Biochemist: An isoleucine on a helix marks this site on DNA polymerase III subunit beta from the TACK group, along with acidic and nonpolar residues on strands and loops.

The target sequence is: MSENSSVLDKLQVPIEVKKALRAFLTRVGEVLGRDVEIYLFGSFARGDWLKDSDLDLIVVSTKFRGLDLGKRYALVRNLLSFRVSVEMLLYTPEEFEEARKRSIVLKDAEEYWVKLR

The starting nanobody is: QVQLVESGGGLVQAGGSLRLSCAASGFTVSRYNMAWFRRAPGKEREFVAAIRRSGGLTYYTDSVKGRFTISRDHAKNTVSLQMNSLRPEDTAVYYCARAKGVEFTDSESSFEYWGQGTRVTVSA

Predicted structure:
Amino acid sequence: MSENSSVLDKLQVPIEVKKALRAFLTRVGEVLGRDVEIYLFGSFARGDWLKDSDLDLIVVSTKFRGLDLGKRYALVRNLLSFRVSVEMLLYTPEEFEEARKRSIVLKDAEEYWVKLR
Amino acid sequence: QVQLVESGGGLVQAGGSLRLSCAASGFTVSRYNMAWFRRAPGKEREFVAAIRRSGGLTYYTDSVKGRFTISRDHAKNTVSLQMNSLRPEDTAVYYCARAKGVEFTDSESSFEYWGQGTRVTVSA
Repeated sequence: MSENSSVLDKLQVPIEVKKALRAFLTRVGEVLGRDVEIYLFGSFARGDWLKDSDLDLIVVSTKFRGLDLGKRYALVRNLLSFRVSVEMLLYTPEEFEEARKRSIVLKDAEEYWVKLR
Repeated sequence: QVQLVESGGGLVQAGGSLRLSCAASGFTVSRYNMAWFRRAPGKEREFVAAIRRSGGLTYYTDSVKGRFTISRDHAKNTVSLQMNSLRPEDTAVYYCARAKGVEFTDSESSFEYWGQGTRVTVSA
């Protein structure tokens, strides 16, 4: 929790994005448990963001087991302000490990992503 | 009624350039992850480049990085592949494809709609 706050404080992103991430990180543990993993990728992680950039997040949780994508999204989207445009990749731990081997998006993101939790 | 139609292929000398275009109908290009694949004679189709719907991030196979640029045009509803510094090994039929979901691999199985292809021949 405190290490995640330190990493977040160091991000060079707009204040509204940082505030949204802080609120999300605080709440997500209550919904998905302490073992949830959160990664930031895309332009905000690389530092080449633009005004209209999406917030790109990976969420890894055992609580997604047995849930389709719509139900997974419903669990977590409300934890972020609707004023922030976001793209979420929502995996179980098992799906995440498989996706890291096969997904072009994840293989690329892993080179620079920022683990927030 | 989803349709993808490639154009812009042809014969070009090594070191030259070509611009491929993929016209999409039945959907809005910017709402989907889009890719180019290619098939050289006697080989399997291989991933070339992709553009992600969110943020427009681009991905390239190693052999084309720095030479090829994928882009999209919302007004024309097209995806393009600018190919510079062409080499004989770039000779292939090039296909435009639409991904099934928000994530994708370099495998054909990540993609659900395909164009008929446009032929590129690079002479030595």

How should I read its variants?

Structural biologist: Every structure, and every gain, loss or tie, is a computational estimate rather than a measurement. Each trial is compared with the template, the best design so far. Numbering runs sequentially along each chain, without an antibody scheme.

Biochemist: What does R53->L do in the binder's CDR2?

Structural biologist: The starting design has no reliable placement on the target, so R53's partners are unknown. The swap ranks lower. This variant's placement is also uncertain, and contacts cannot explain the drop.

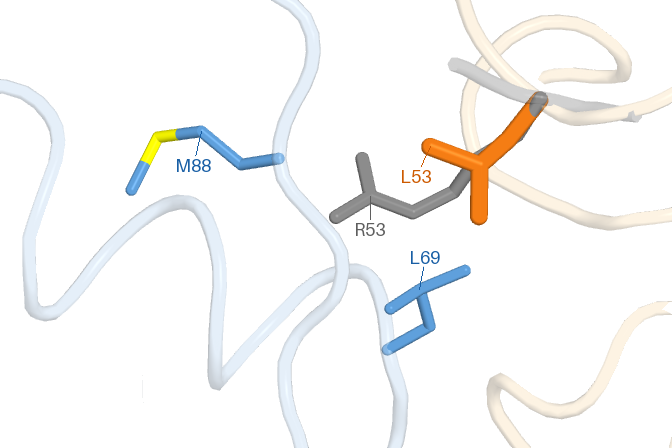
R53->L near target L69 and M88, with the old binder overlaid on the new pose, the old side chain gray, the new one orange and target residues blue. The close-ups each come from a single predicted structure, whose polar contacts are dashed; the description keeps to bonds found in a majority of the models.

Biochemist: And next door, S54->H?

Structural biologist: S54 has no assignable contacts either. Predicted affinity is about the same, and the histidine's bulkier polar ring leaves the binding mode unresolved.

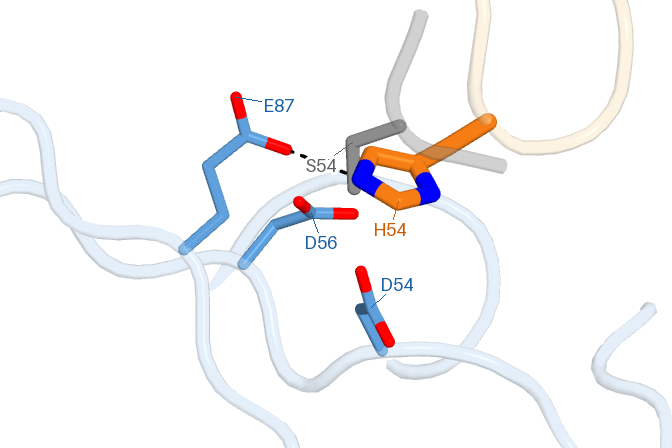
S54->H with target D54, D56 and E87.

Biochemist: What about R53->G?

Structural biologist: Again the arginine's partners are unknown. The variant is predicted to bind more weakly and still cannot be placed. Since leucine and glycine both fall short, arginine's charge or reach may matter.

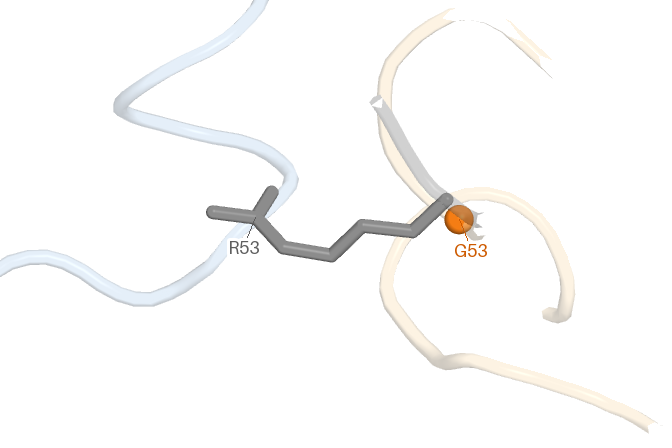
R53->G, with the old binder overlaid on the new pose and no target residue near enough to draw.

Biochemist: In CDR3, how does E103->Y fare?

Structural biologist: What E103 touches is unclear at this stage. The ranking is essentially unchanged. Trading an acid for an aromatic ring yields no dependable model, and the start remains the template.

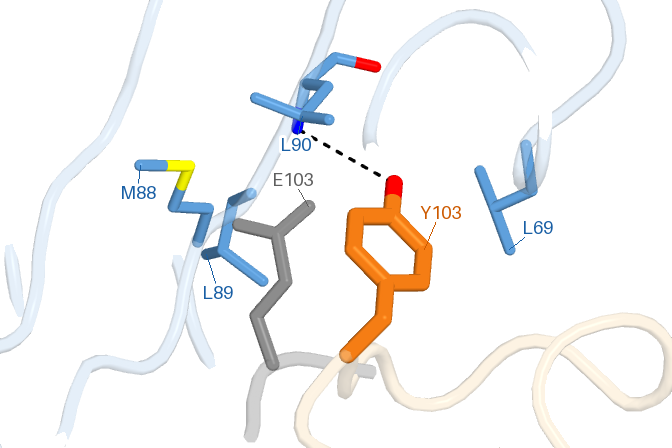
E103->Y near target L69, M88, L89 and L90, with the old binder overlaid on the new pose.

Biochemist: What happens with V102->P?

Structural biologist: V102, also in CDR3, has no trustworthy contacts. The swap is predicted to stabilize the complex and enters the template. The binder now has a credible placement, with P102 against L89 on a target strand. Proline restricts the backbone, which may help, though its shape could simply fit better than valine's.

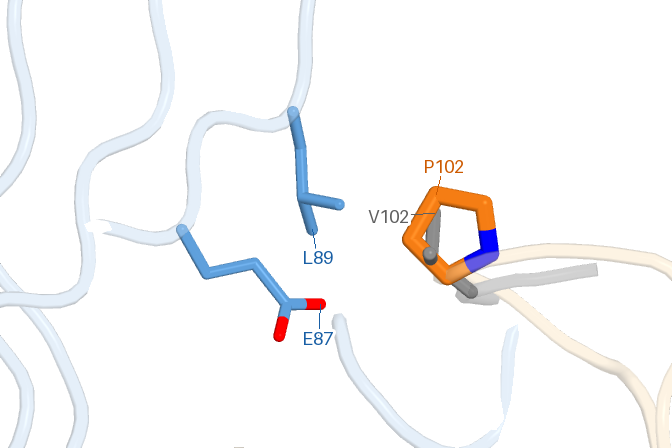
V102->P with target E87 and L89.

Biochemist: On that template, what about S54->Y?

Structural biologist: The binder's S54 hydrogen-bonds to target D54 and D56 and rests against D54. The variant ranks about level, so serine stays. Tyrosine lies against target E87 instead, and that packing may offset the lost hydrogen bonds.

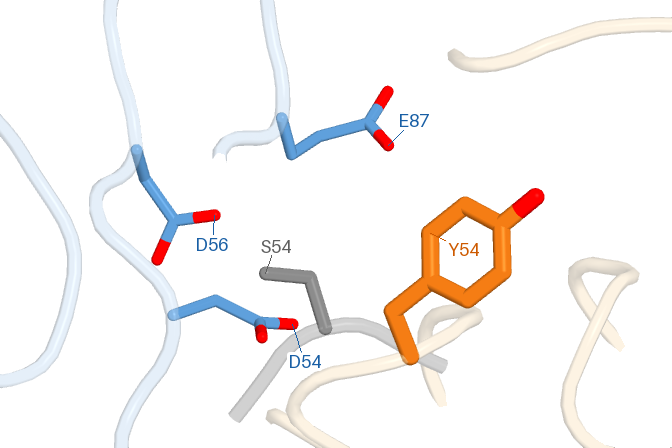
S54->Y with target D54, D56 and E87.

Biochemist: And L57->T, further along CDR2?

Structural biologist: L57 leans on the target's helical R46. Predicted affinity is higher with threonine, which is carried forward. T57 only grazes target R46 and D108, so contacts explain little. A small polar residue may suit these charged neighbors better than leucine does.

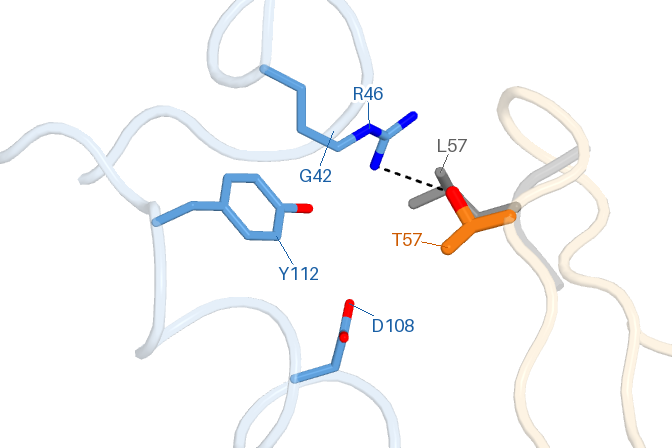
L57->T with target G42, R46, D108 and Y112.

Biochemist: What does T105->W do in CDR3?

Structural biologist: T105 sits against target R102. The swap is predicted to destabilize the complex. Tryptophan touches target A99, R102 and S103. Elsewhere, binder R52 and R53 gain salt bridges to target E87 and D54 respectively, and binder P102 reaches E87. However, binder E103 loses contact with target V105, and binder F104 loses its backbone hydrogen bond to target I104. The large ring probably shifts the loop, costing more than the new contacts repay.

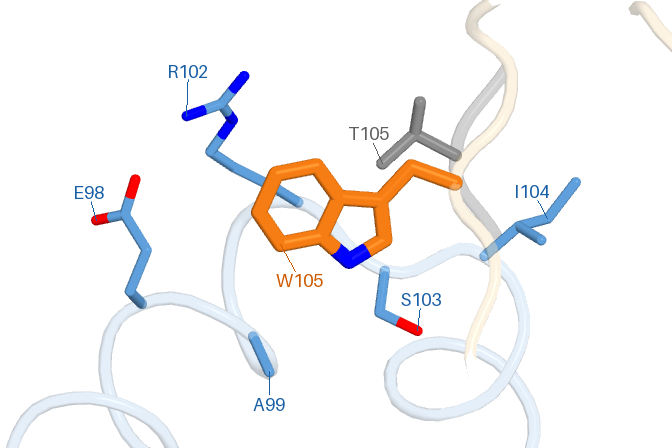
T105->W with target E98, A99, R102, S103 and I104.

Biochemist: How about Y59->I?

Structural biologist: Y59, in CDR2, covers the target's helical isoleucine, I104, along with V105 and D108. The variant ranks far lower and can no longer be placed with confidence. A short, branched side chain presumably cannot span the surface that the ring covers.

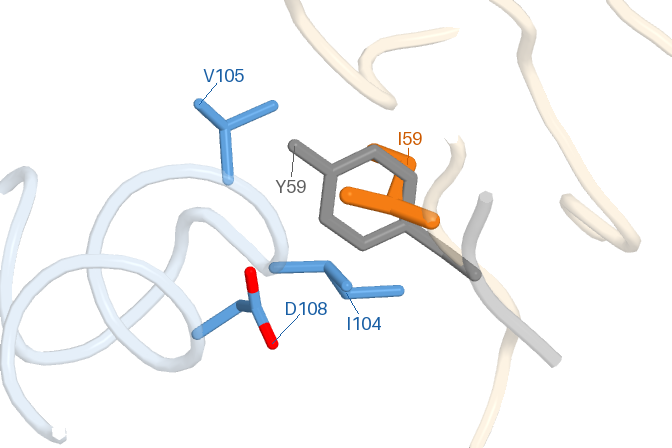
Y59->I with target I104, V105 and D108.

Biochemist: Back in CDR3, what about P102->L?

Structural biologist: P102 contacts target L89. The leucine variant is predicted to bind more tightly and becomes the template. L102 meets both L89 and E87 of the target, while binder R52 gains a salt bridge to E87. This suggests that nonpolar reach and fit count for more here than proline's rigidity.

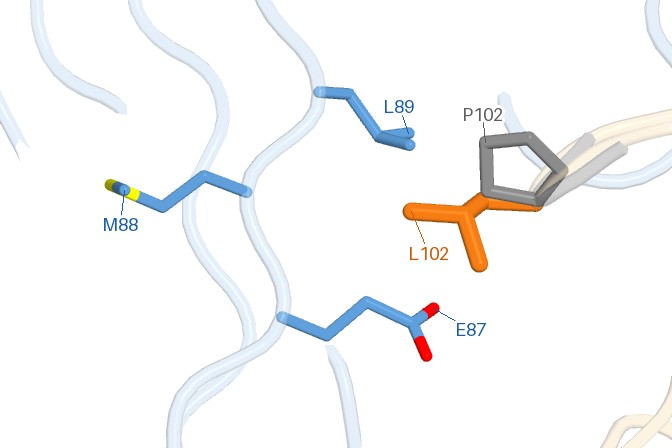
P102->L with target E87, M88 and L89.

Biochemist: And its isomer, L102->I?

Structural biologist: L102 lies against target E87 and L89. Predicted affinity is lower with isoleucine. It keeps both partners, and binder D106 even gains contact with target I104, so the contacts don't explain the result. Isoleucine, like the original valine, branches next to the backbone, which this loop may tolerate poorly.

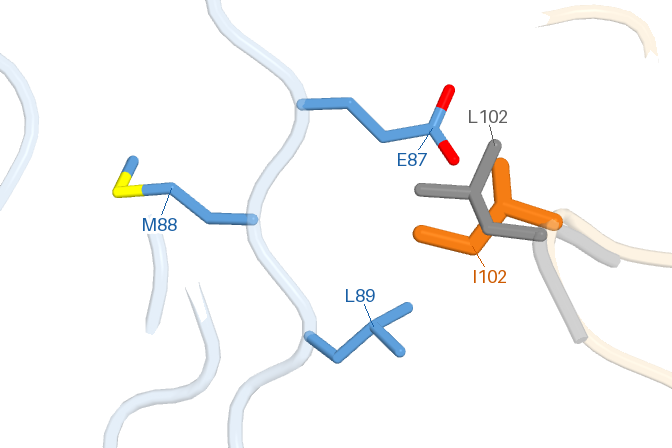
L102->I with target E87, M88 and L89.

Biochemist: What comes of F104->W?

Structural biologist: F104, in CDR3, nestles against target I104 and V105, and its backbone hydrogen-bonds to that of I104. The variant is predicted to bind far more weakly. Tryptophan retains those interactions, and binder S54 gains contact with target D54, but binder R52 and E103 both lose target V105. The larger ring may crowd its neighbors off the helix.

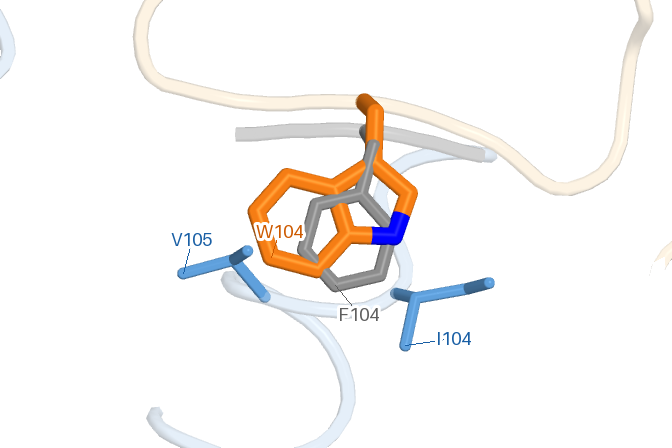
F104->W with target I104 and V105.

Biochemist: What about T105->V?

Structural biologist: T105 still rests on target R102. Predicted affinity is far lower, and the binding mode becomes uncertain. Valine is nearly threonine's shape, with a methyl in place of the hydroxyl. Tryptophan also lacks that hydroxyl, so it may support the loop or favor contact with water, although no hydrogen bond from it to the target is modelled.

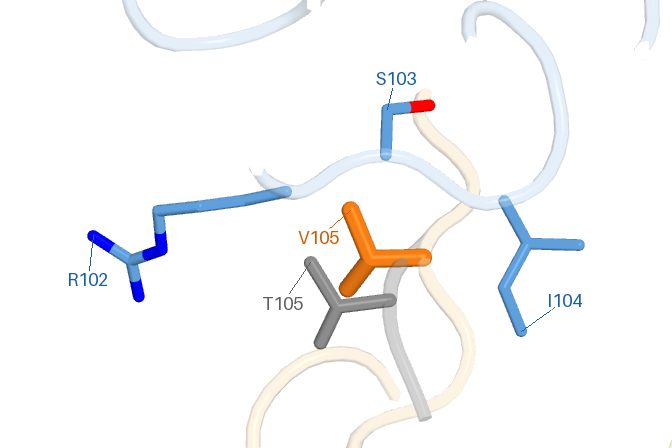
T105->V near target R102, S103 and I104, with the variant overlaid on the earlier design's pose.

Biochemist: And F104->Y?

Structural biologist: F104 has its backbone bond to target I104 and its packing against I104 and V105. The swap is predicted to destabilize the complex greatly. Tyrosine keeps only the V105 contact. Both replacements enlarge phenylalanine and add a polar group, suggesting a snug, nonpolar space.

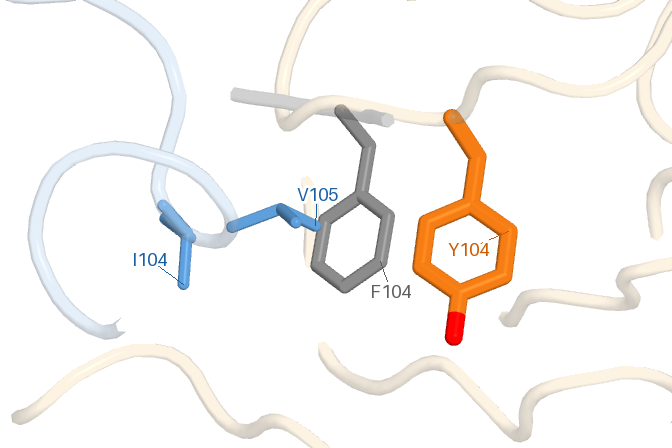
F104->Y with target I104 and V105.

Biochemist: How does Y59->W compare?

Structural biologist: In this template, Y59 touches target I104 and D108. Tryptophan ranks far lower. It keeps both partners and reaches target V105, while binder R52 loses its own contact with V105, so the wider ring may displace the arginine. With isoleucine also faring poorly, the position seems to need tyrosine's shape or hydroxyl.

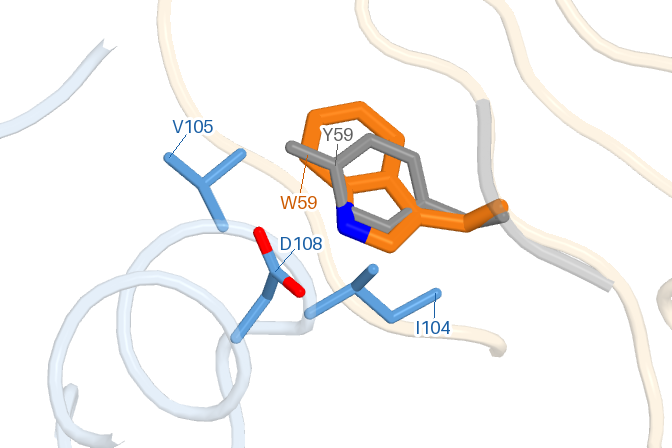
Y59->W with target I104, V105 and D108.

Biochemist: Which design ranks highest overall?

Structural biologist: The one carrying L57->T + V102->L, with position 102 passing through proline. It ranks far higher than the start, and its interface is predicted with moderate confidence.

Its sequence is: QVQLVESGGGLVQAGGSLRLSCAASGFTVSRYNMAWFRRAPGKEREFVAAIRRSGGTTYYTDSVKGRFTISRDHAKNTVSLQMNSLRPEDTAVYYCARAKGLEFTDSESSFEYWGQGTRVTVSA

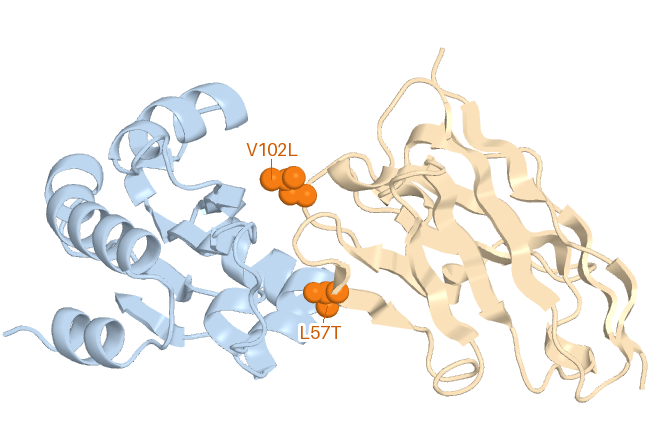
The whole final complex, with the target pale blue, the binder pale orange and the side chains from L57->T + V102->L as orange spheres.

Biochemist: So what does this target want from a binder?

Structural biologist: The predictions favor closely fitted aromatic rings around the target's I104 and V105. The binder supplies F104, with its backbone hydrogen bond, and Y59, while framework F47, never varied, also touches I104. Leucine is preferred at binder position 102, against target E87 and L89.

The target's acidic patch is met by positive charge. Binder R52, also never varied, forms salt bridges with target D56 and E87, and binder R53 with target D54 and E87.

Small polar residues complete the interface. In the final model, binder T57 hydrogen-bonds to target R46, and binder T105 rests on target R102. Binder S54 hydrogen-bonds to target D56 but appears tolerant of change. Binder E103 hydrogen-bonds to target S103 and touches V105, and its one neutral swap comes from a design too uncertain to say much.

The predictions argue against removing the binder's arginine at 53, branching near the backbone at 102, enlarging the rings at 59 or 104, losing the ring at 59, and making 105 hydrophobic. They favor side chains that fit without disturbing their neighbors, even over ones that touch more of the target.